# Changing a nanobody against a helix-turn-helix transcriptional regulator

The target is a helix-turn-helix transcriptional regulator from Bacillota, or possibly one domain of it: MIKNIAVPPGATIREQLENRGIPQKEFALRMGMSEKHISSLIGGYVKLDHNTALKLETVLGILAEFWDRFEYLYREQLKYQGESEGK

The starting binder is a nanobody (VHH), numbered sequentially along its chain: EVQLVESGGGLVQPGGSLRLSCVGSGRTISTSILGWYRQAPGQEPEFLARIITQGNIYYADSVKGRFTISRDLAKSTVYLQMDYLKPEDTAVYYCNAIDPFRLQQAWGQGTQVTVSS

This is the structural model for those sequences.
């Protein structure tokens, strides 16, 4: 059901890139990261650490605190959903 | 604890319009990321639109140009104006609020929209 959806910060990253017409390759360069790392970040497969949040603020103009707190909520929601139960 | 209640759903003919409301109770939504989703029977939930805290708006391609998300922070309400409705828009519509600054998330219980000739 809808209540089982954990909304990752990466969804917002993807949305901002699409609205601004920024290809992931260009974004990766601006973030100083590989395209693979960016893809994993957008998909929620790697943690969005504070250094990444600072870079997101510089590149997208969205506060690092927003990203830090959003990541925290996402990871807490994953624990609540019992994601490990789906081995 | 924030609670979200959707309203404004109903039966409408193709080409018609509806305005959904989602009222947050117990707390302001001024620091929230606000979104609308829908789910038809037997299908995965579909993301429709989002307003992030700073005011940036995003629409999914399936509804861009037909749906408009907006908010009234004084009333703790987020809206979804739906124009040019099609039978494929038939679904239960849910609002979502994520407040990173208060570390809270909530979903509404949903409002049914049926588009049928």
């Amino acid at each position: 059901m809808i209540k089982n959806i954990a909304v990752p910060p990466g969804a917002t990253i993807r949305e901002q890139l699409e609205n601004r017409g920024i290809p992931q390759k260009e974004f990766a360069l601006r973030m100083g990261m590989s395209e693979k790392h960016i893809s994993s970040l957008i998909g929620g497969y790697v943690k969005l650490d504070h250094n990444t949040a600072l870079k997101l603020e510089t590149v997208l103009g969205i506060l690092a605190e927003f990203w830090d707190r959003f990541e925290y909520l996402y990871r807490e929601q994953l624990k609540y959903q019992g994601e490990s139960e789906g081995k | 604890e924030v609670q979200l209640v959707e309203s404004g759903g109903g039966l409408v003919q193709p080409g018609g319009s509806l305005r959904l409301s989602c009222v947050g109770s117990g707390r302001t939504i001024s620091t929230s990321i606000l979104g609308w989703y829908r789910q038809a029977p037997g299908q995965e939930p579909e993301f429709l639109a989002r307003i992030i805290t700073q005011g940036n708006i995003y629409y999914a391609d399936s509804v861009k140009g037909r749906f408009t998300i907006s908010r009234d922070l004084a009333k703790s309400t987020v809206y979804l104006q739906m124009d040019y409705l099609k039978p494929e828009d038939t679904a239960v519509y849910y609002c979502n609020a994520i407040d990173p600054f208060r570390l809270q998330q909530a979903w509404g219980q949903g409002t049914q929209v049926t588009v049928s000739s």

All structures and binding effects described here come from computation, and none has been measured.

## p.Asn56Phe + p.Asp99Ile

Do these two changes make the starting design, our first template, a better or a worse binder? A worse one, by prediction.

Binder position 56, in CDR2, only grazes the target, at Gln16 and Arg20 before and at Gln16 and Asn19 after. Position 99, in CDR3, stays at the fringe of target Leu73. Two polar side chains thus become hydrophobic without finding real packing, a plausible cost that cannot be assigned to either alone.

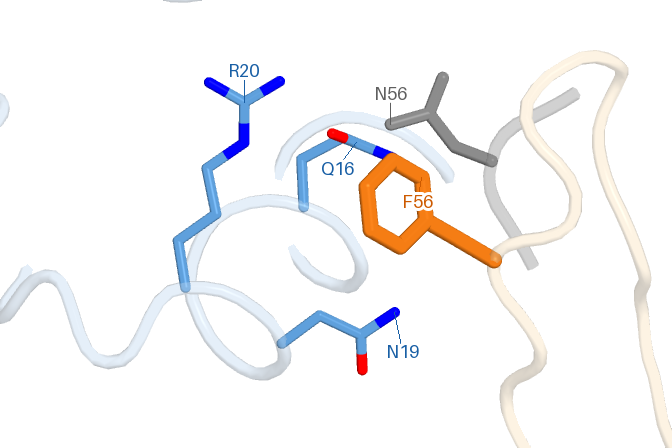
The p.Asn56Phe change near target Gln16, Asn19 and Arg20, with the old side chain gray, the new one orange and target residues blue. The close-ups each come from a single predicted structure, whose polar contacts are dashed; some don't hold up in repeat predictions, and the text doesn't count them.

## p.Ile57Lys + p.Tyr58Asn + p.Ile98Ala

How would you characterise the impact of this trio on the bound state? It is predicted to be greatly destabilised.

The mutant cannot be placed reliably on the target. In the template's CDR2, Ile57 makes a backbone hydrogen bond to target Asn19, while Tyr58 lies against target Glu15 and Glu18 and hydrogen-bonds to the latter. Ile98, in CDR3, nestles against target Val7 and Phe70. Shrinking side chains in both loops may remove too much support at once.

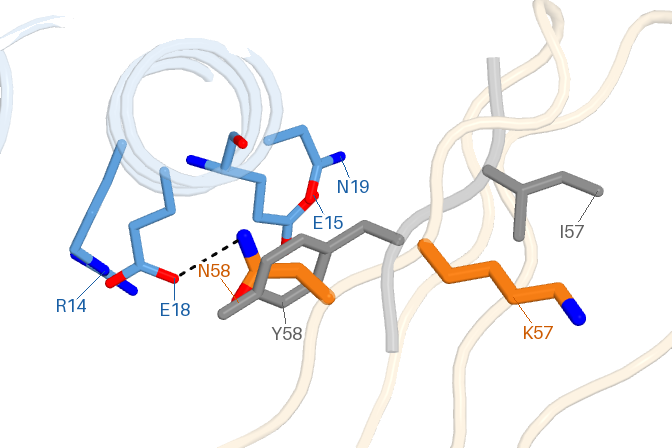
The p.Tyr58Asn and p.Ile57Lys changes with target Arg14, Glu15, Glu18 and Asn19.

## p.Asn56Ser + p.Leu103His

Does this mutant show enhanced affinity over the template? No, its predicted affinity is comparable.

The binder's Ser56 forms hydrogen bonds to target Gln16 and Asn19. In CDR3, Leu103 rests on target Arg69 and Tyr72, but histidine keeps only Tyr72. The gain and loss may cancel, or both may be minor.

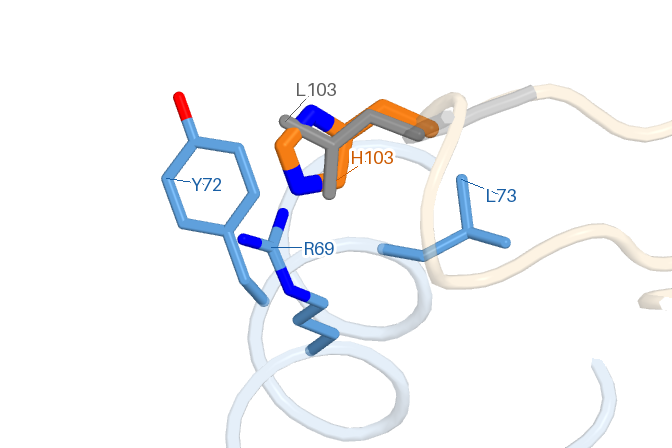
The p.Leu103His change beside target Arg69, Tyr72 and Leu73.

## p.Asn56Met + p.Ile98Val + p.Phe101Glu

Does this combination improve binding, or is it a liability? Neither; it is modelled as neutral.

The binder's Met56 merely brushes target Gln16, and Val98 preserves isoleucine's packing against target Val7 and Phe70. In CDR3, Phe101 leans on target Glu65 and Arg69, whereas glutamate hardly reaches Arg69. This template apparently can spare the ring, at least alongside the other changes.

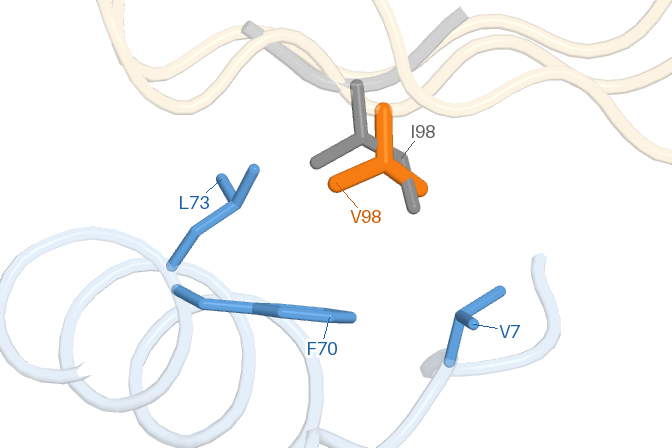
The p.Ile98Val change among target Val7, Phe70 and Leu73.

## p.Thr53Pro

How would you rate this CDR2 change for its effect on binding? Beneficial, the prediction says.

The binder's Thr53 only skims target Phe66, while proline settles against it. Proline's nonpolar ring suits an aromatic face, and its restricted backbone may also steady the loop. This mutant becomes the template.

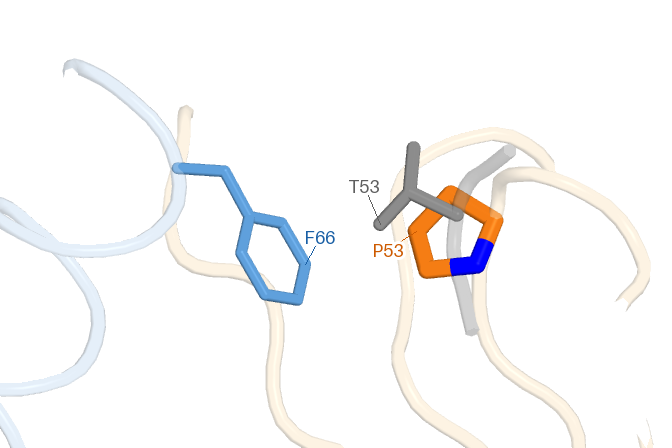
The p.Thr53Pro change next to target Phe66.

## p.Ile52Phe + p.Ile57Thr + p.Tyr58Phe

Could you judge whether these three CDR2 changes give a better or a worse binder? A better binder is predicted.

The binder's Ile52 makes only glancing contacts, but phenylalanine reaches target Thr12 and Glu15. Thr57 gives up the backbone hydrogen bond to target Asn19. Phe58, lacking tyrosine's hydroxyl, loses the hydrogen bond to target Glu18 yet still covers Glu15 and Glu18.

Elsewhere, binder Tyr94 meets target Met1, Phe101 gains target Leu63, and Gln105 hydrogen-bonds to the backbone of target Leu73. Pro53 leaves target Phe66, and Leu103 leaves target Leu73. The benefit may come from this wider resettling, and no single change can claim it. All three enter the template.

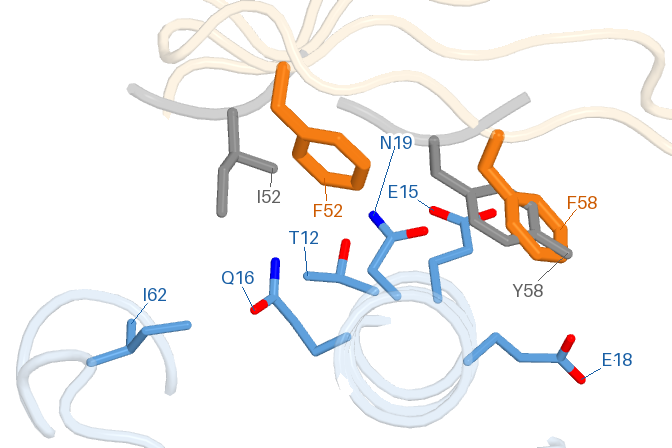
The p.Tyr58Phe and p.Ile52Phe changes with target Thr12, Glu15, Gln16, Glu18, Asn19 and Ile62.

## p.Phe101Trp

What does this change do to the bound state? Its computed stability is essentially unaltered.

Either ring at binder position 101 packs against target Leu63, Glu65 and Phe66, with a backbone hydrogen bond to target Arg69. Binder Phe58 picks up target Asn19, but the larger indole itself finds no new partner. The template keeps phenylalanine.

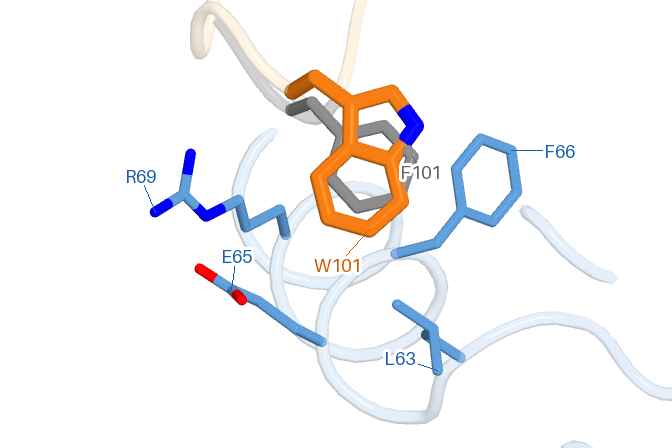
The p.Phe101Trp change against target Leu63, Glu65, Phe66 and Arg69.

## p.Pro100Leu

Is affinity enhanced over the template by this CDR3 change? No, it is predicted to be diminished.

Like proline, the binder's Leu100 contacts target Phe66, Arg69 and Phe70, and it even adds a backbone hydrogen bond to Arg69. However, binder Phe52 loses target Glu15, Tyr94 loses target Met1, and Phe101 loses target Leu63. Proline probably holds the loop in a shape that serves the rest of the interface.

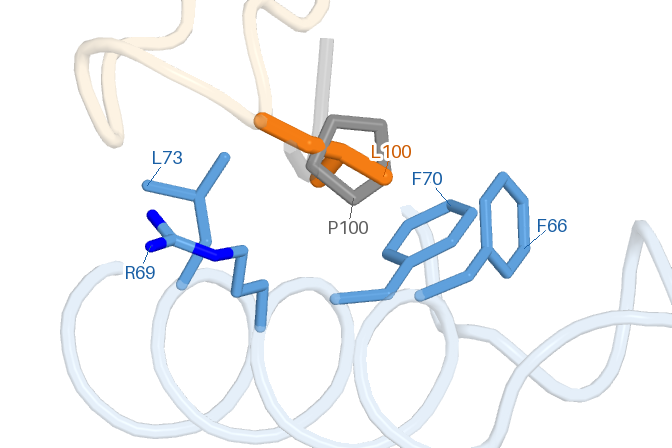
The p.Pro100Leu change with target Phe66, Arg69, Phe70 and Leu73.

## p.Asn56Arg + p.Phe101Gly

Is this pair an improvement or a liability for binding? It is a large predicted liability.

The binder's Gly101 retains the backbone hydrogen bond to target Arg69 but has no side chain to cover Leu63, Glu65 and Phe66. Arg56 scarcely reaches target Glu18. Binder Leu103 regains target Leu73, but Ile33 slips off target Phe66, and Arg50 comes near the like charge of target Arg14.

Since glutamate at 101 is tolerated in an earlier mutant, ring loss may not be the whole story. Glycine's flexibility or the added arginine could contribute.

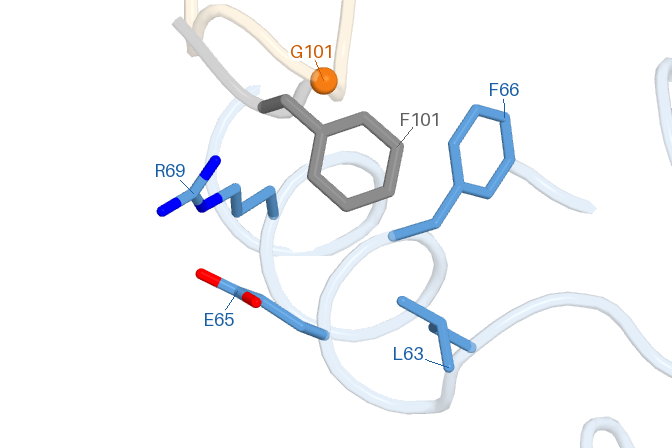
The p.Phe101Gly change facing target Leu63, Glu65, Phe66 and Arg69.

## p.Gln105Asn

What rating would you give this CDR3 change? Most likely neutral for binding, as modelled.

The binder's Gln105 packs against target Leu73 and hydrogen-bonds to its backbone. Asparagine, one carbon shorter, only brushes Leu73 and Gln77. Meanwhile, binder Asn56 gains a hydrogen bond to target Asn19, and Phe58 reaches target Arg14. The glutamine's contacts seem dispensable or readily offset.

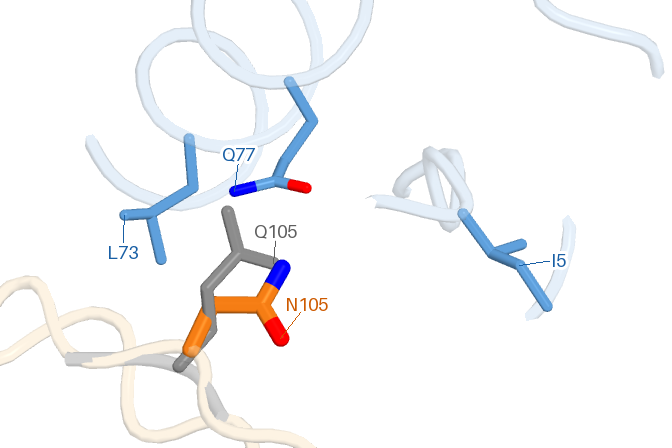
The p.Gln105Asn change near target Ile5, Leu73 and Gln77.

## p.Phe52Thr + p.Phe101Trp

Would you expect a better or a worse binder from these changes together? The prediction is a better one.

The binder's Thr52 has no lasting target contact, abandoning phenylalanine's hold on Thr12 and Glu15. Trp101 keeps the same partners as Phe101. Binder Phe58 gains target Asn19, while Ile33 loses target Phe66.

Because p.Phe101Trp alone is neutral on this template, the gain points to Thr52, by itself or in concert with tryptophan. The contacts do not explain it, though a smaller side chain might ease crowding. Both changes join the template.

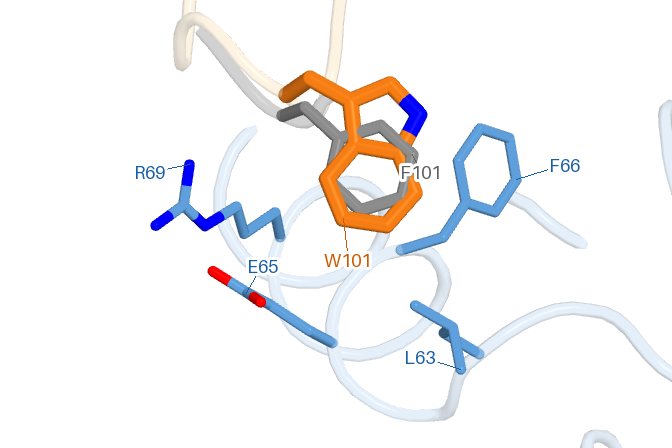
The p.Phe101Trp change, made together with p.Phe52Thr, beside target Leu63, Glu65, Phe66 and Arg69.

## p.Phe58Trp + p.Asn96Arg

How does the bound state respond to this pair? It is destabilised in the model.

The binder's Trp58 spreads over target Arg14, Glu15 and Glu18, in place of Glu15 and Asn19. In CDR3, Asn96 just grazes target Val7, while arginine hydrogen-bonds to the backbone of target Ile5. Binder Ile33 also gains target Phe70.

Against these gains, framework residues Tyr37 and Trp107 lose target Val7, and binder Arg50 no longer packs against target Glu15. The added bulk may displace more useful contacts than it creates.

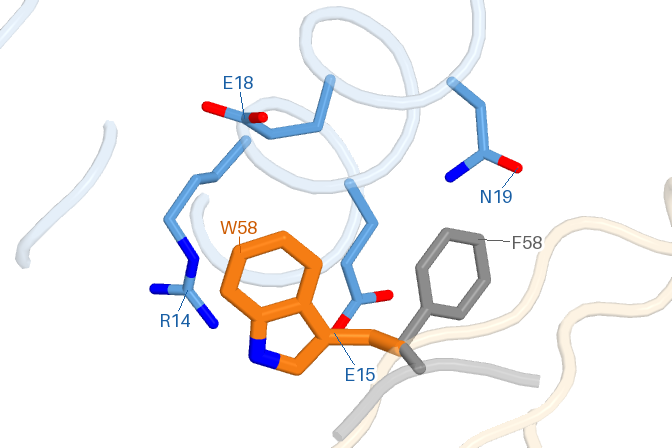
The p.Phe58Trp change over target Arg14, Glu15, Glu18 and Asn19.

## p.Ile33Tyr + p.Pro100Gly + p.Leu103Gly

Does this mutant have higher affinity than the template? No, its predicted affinity is sharply diminished.

No dependable bound arrangement emerges. The glycines remove the side chains that binder Pro100 sets against target Phe66, Arg69 and Phe70 and that Leu103 sets against Arg69, probably loosening CDR3 too. In CDR1, a bulky tyrosine replaces Ile33, which lightly touches target Thr12, Phe66 and Phe70. Any of these could contribute.

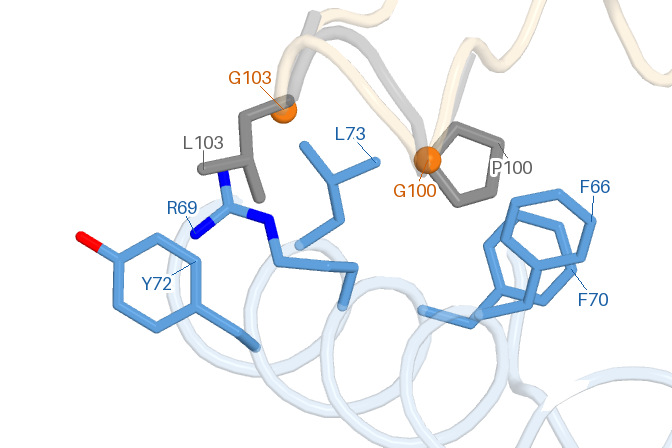
The p.Pro100Gly and p.Leu103Gly changes with target Phe66, Arg69, Phe70, Tyr72 and Leu73.

## p.Pro53Gly + p.Gln104Leu

Do these changes help binding, or are they a liability? They are a computed liability.

In this template, binder position 53 has no persistent target contact as either proline or glycine. Position 104, in CDR3, stays at the edge of target Leu73. The contacts leave the result unexplained, although a more flexible CDR2 or an exposed leucine could be costly.

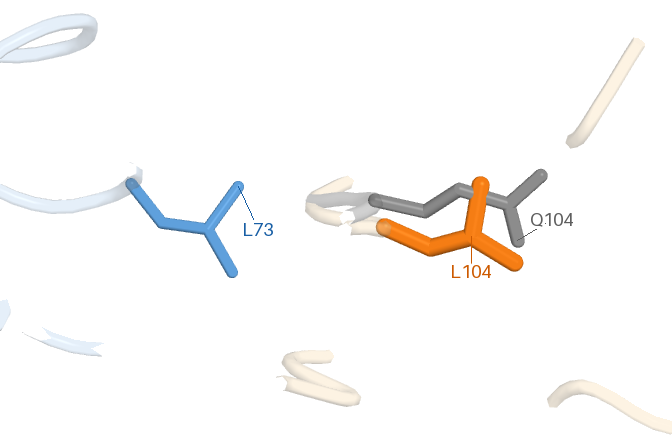
The p.Gln104Leu change near target Leu73.

## p.Phe58Ile + p.Asn96Phe + p.Ile98Val

How would you rate this trio for binding? Very harmful, according to the prediction.

The binder's Ile58 keeps target Glu15 but loses Asn19, and Val98 still meets target Val7 and Phe70. Phe96 now packs against Val7, while framework Tyr37 loses it. Binder Arg50 shifts its packing from target Glu15 to Ala11, Thr52 gains Glu15, and Ile33 gains Phe70.

Valine at 98 is tolerated in an earlier mutant, so suspicion falls more on the missing ring at 58 or the bulk at 96. Both mutants that enlarge 96 separate Tyr37 from Val7, though both also alter 58.

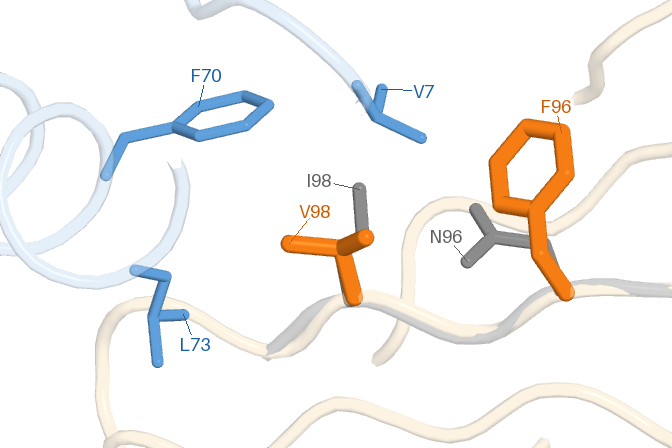
The p.Ile98Val and p.Asn96Phe changes with target Val7, Phe70 and Leu73.

## p.Arg50Phe + p.Asp99Glu

Can you tell whether this pair yields a better or a worse binder? A much worse one is predicted.

The mutant has no trustworthy placement on the target. In the template's CDR2, Arg50 lies along target Glu15 and forms a salt bridge with it, which phenylalanine cannot do. Binder Asp99 only skirts target Leu73, and glutamate preserves its charge. That makes position 50 the likelier cause, without isolating it.

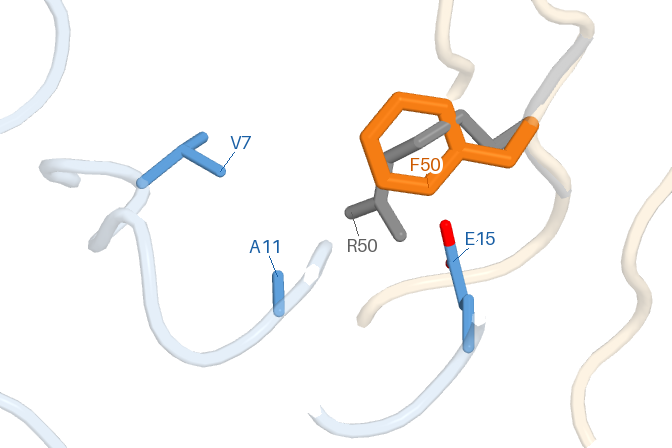
The p.Arg50Phe change, with the mutant laid onto the template's pose, near target Val7, Ala11 and Glu15.

## p.Arg50Gly + p.Gln104Leu

What is the impact of these two changes on the bound state? It is predicted to be destabilised.

The binder's Gly50 loses both the salt bridge and the packing with target Glu15, while Leu104 remains marginal to target Leu73. Binder Thr52 moves against Glu15, and Lys64 forms a salt bridge with target Glu18. Leu103 replaces Gln105 in packing on Leu73, and Phe58 loses target Asn19.

Leaving Glu15 without its polar partner is a plausible cost. However, p.Gln104Leu also appears in another mutant predicted to bind worse, so it may share the blame.

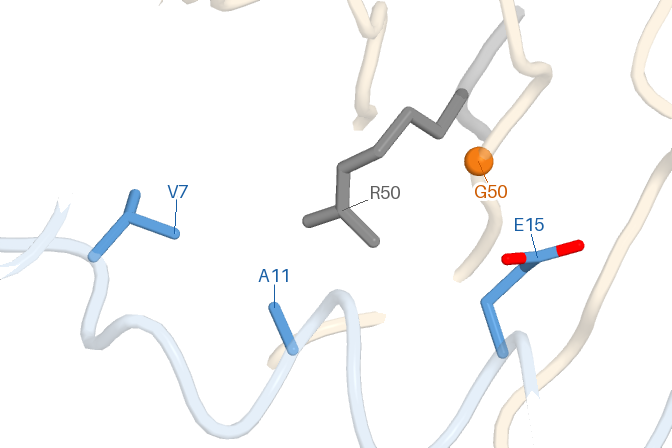
The p.Arg50Gly change beside target Val7, Ala11 and Glu15.

## p.Ile33Val

Does this CDR1 change enhance affinity over the template? No, the computed affinity is greatly diminished.

The binder's Val33 actually packs against target Phe66, which isoleucine only brushes. Further away, framework Tyr37 and Trp107 lose target Val7, and Gln105 stops packing against target Leu73. In return, Tyr37 gains target Ile2, and Asn56 hydrogen-bonds to target Gln16.

Local contacts do not account for so large an effect. Isoleucine's extra carbon may help seat the whole binder.

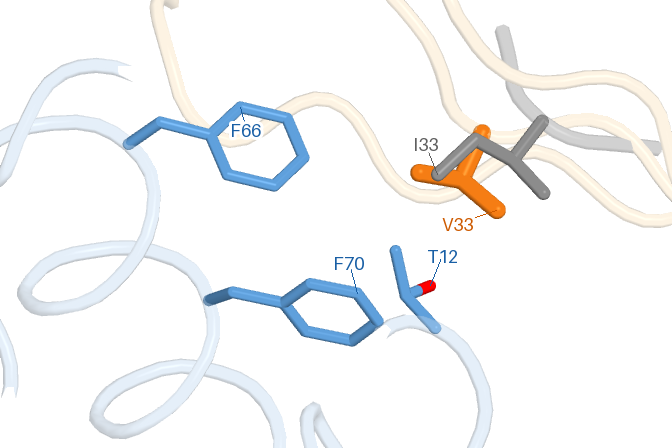
The p.Ile33Val change with target Thr12, Phe66 and Phe70.

## p.Arg50His + p.Asn56Phe

Does this pair improve binding, or is it a liability? Neither; the predicted effect is neutral.

The binder's His50 still lies against target Glu15, with a hydrogen bond replacing the salt bridge. Phe56 packs against target Asn19, which asparagine only grazes. A polar partner for Glu15 may therefore suffice, although the new ring could be masking a loss. The template stays as it is.

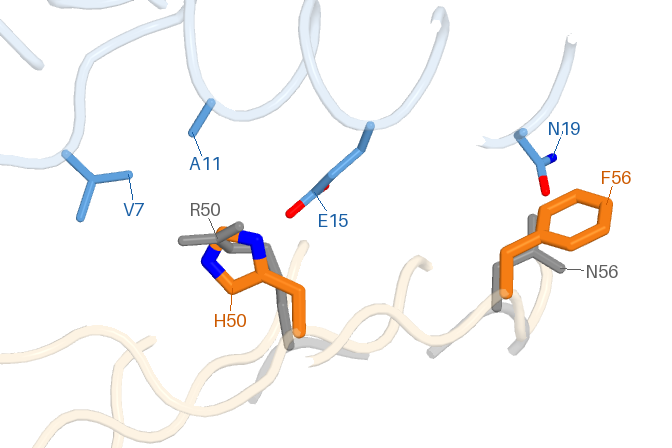
The p.Arg50His and p.Asn56Phe changes with target Val7, Ala11, Glu15 and Asn19.

## The resulting design and what the target wants

The best design overall carries p.Ile52Thr + p.Thr53Pro + p.Ile57Thr + p.Tyr58Phe + p.Phe101Trp. It is predicted to bind far better than the start, with a confidently modelled interface.

Its sequence is: EVQLVESGGGLVQPGGSLRLSCVGSGRTISTSILGWYRQAPGQEPEFLARITPQGNTFYADSVKGRFTISRDLAKSTVYLQMDYLKPEDTAVYYCNAIDPWRLQQAWGQGTQVTVSS

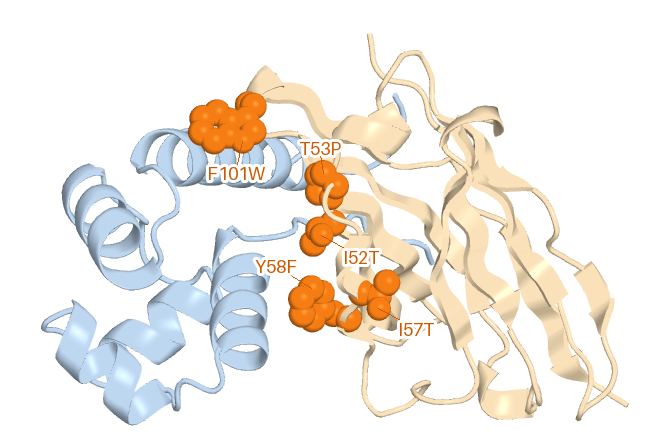
The whole final complex, with the target pale blue, the binder pale orange and side chains that differ from the start as orange spheres.

The predictions favor hydrophobic coverage of the target's N-terminal stretch. Framework Tyr37 and Trp107 cover target Ile5 and Val7, Pro45 meets Ile5, and Tyr94 meets Ile2. Losing framework contact with Val7 repeatedly accompanies weaker predicted binding.

Around target Phe66, Arg69 and Phe70, they favor a well-shaped, largely nonpolar CDR3. That means isoleucine or perhaps valine at binder position 98, proline at 100, and phenylalanine or tryptophan at 101, with Leu103 resting on Arg69. In CDR1, isoleucine is preferred at 33 despite its light contacts.

At target Glu15, they favor a hydrogen-bond donor at binder position 50, arginine or possibly histidine, with phenylalanine alongside at 58. Threonine beats phenylalanine at 52 when paired with Trp101, and proline is worth keeping at 53. Positions 56 and 105 appear more forgiving.

The predictions argue against glycine in the binding loops, large side chains at 96, and hydrophobic residues at 99 or 104 that find little to pack against, though these lessons come from combined changes. A new local contact is a poor guide when it costs established contacts elsewhere.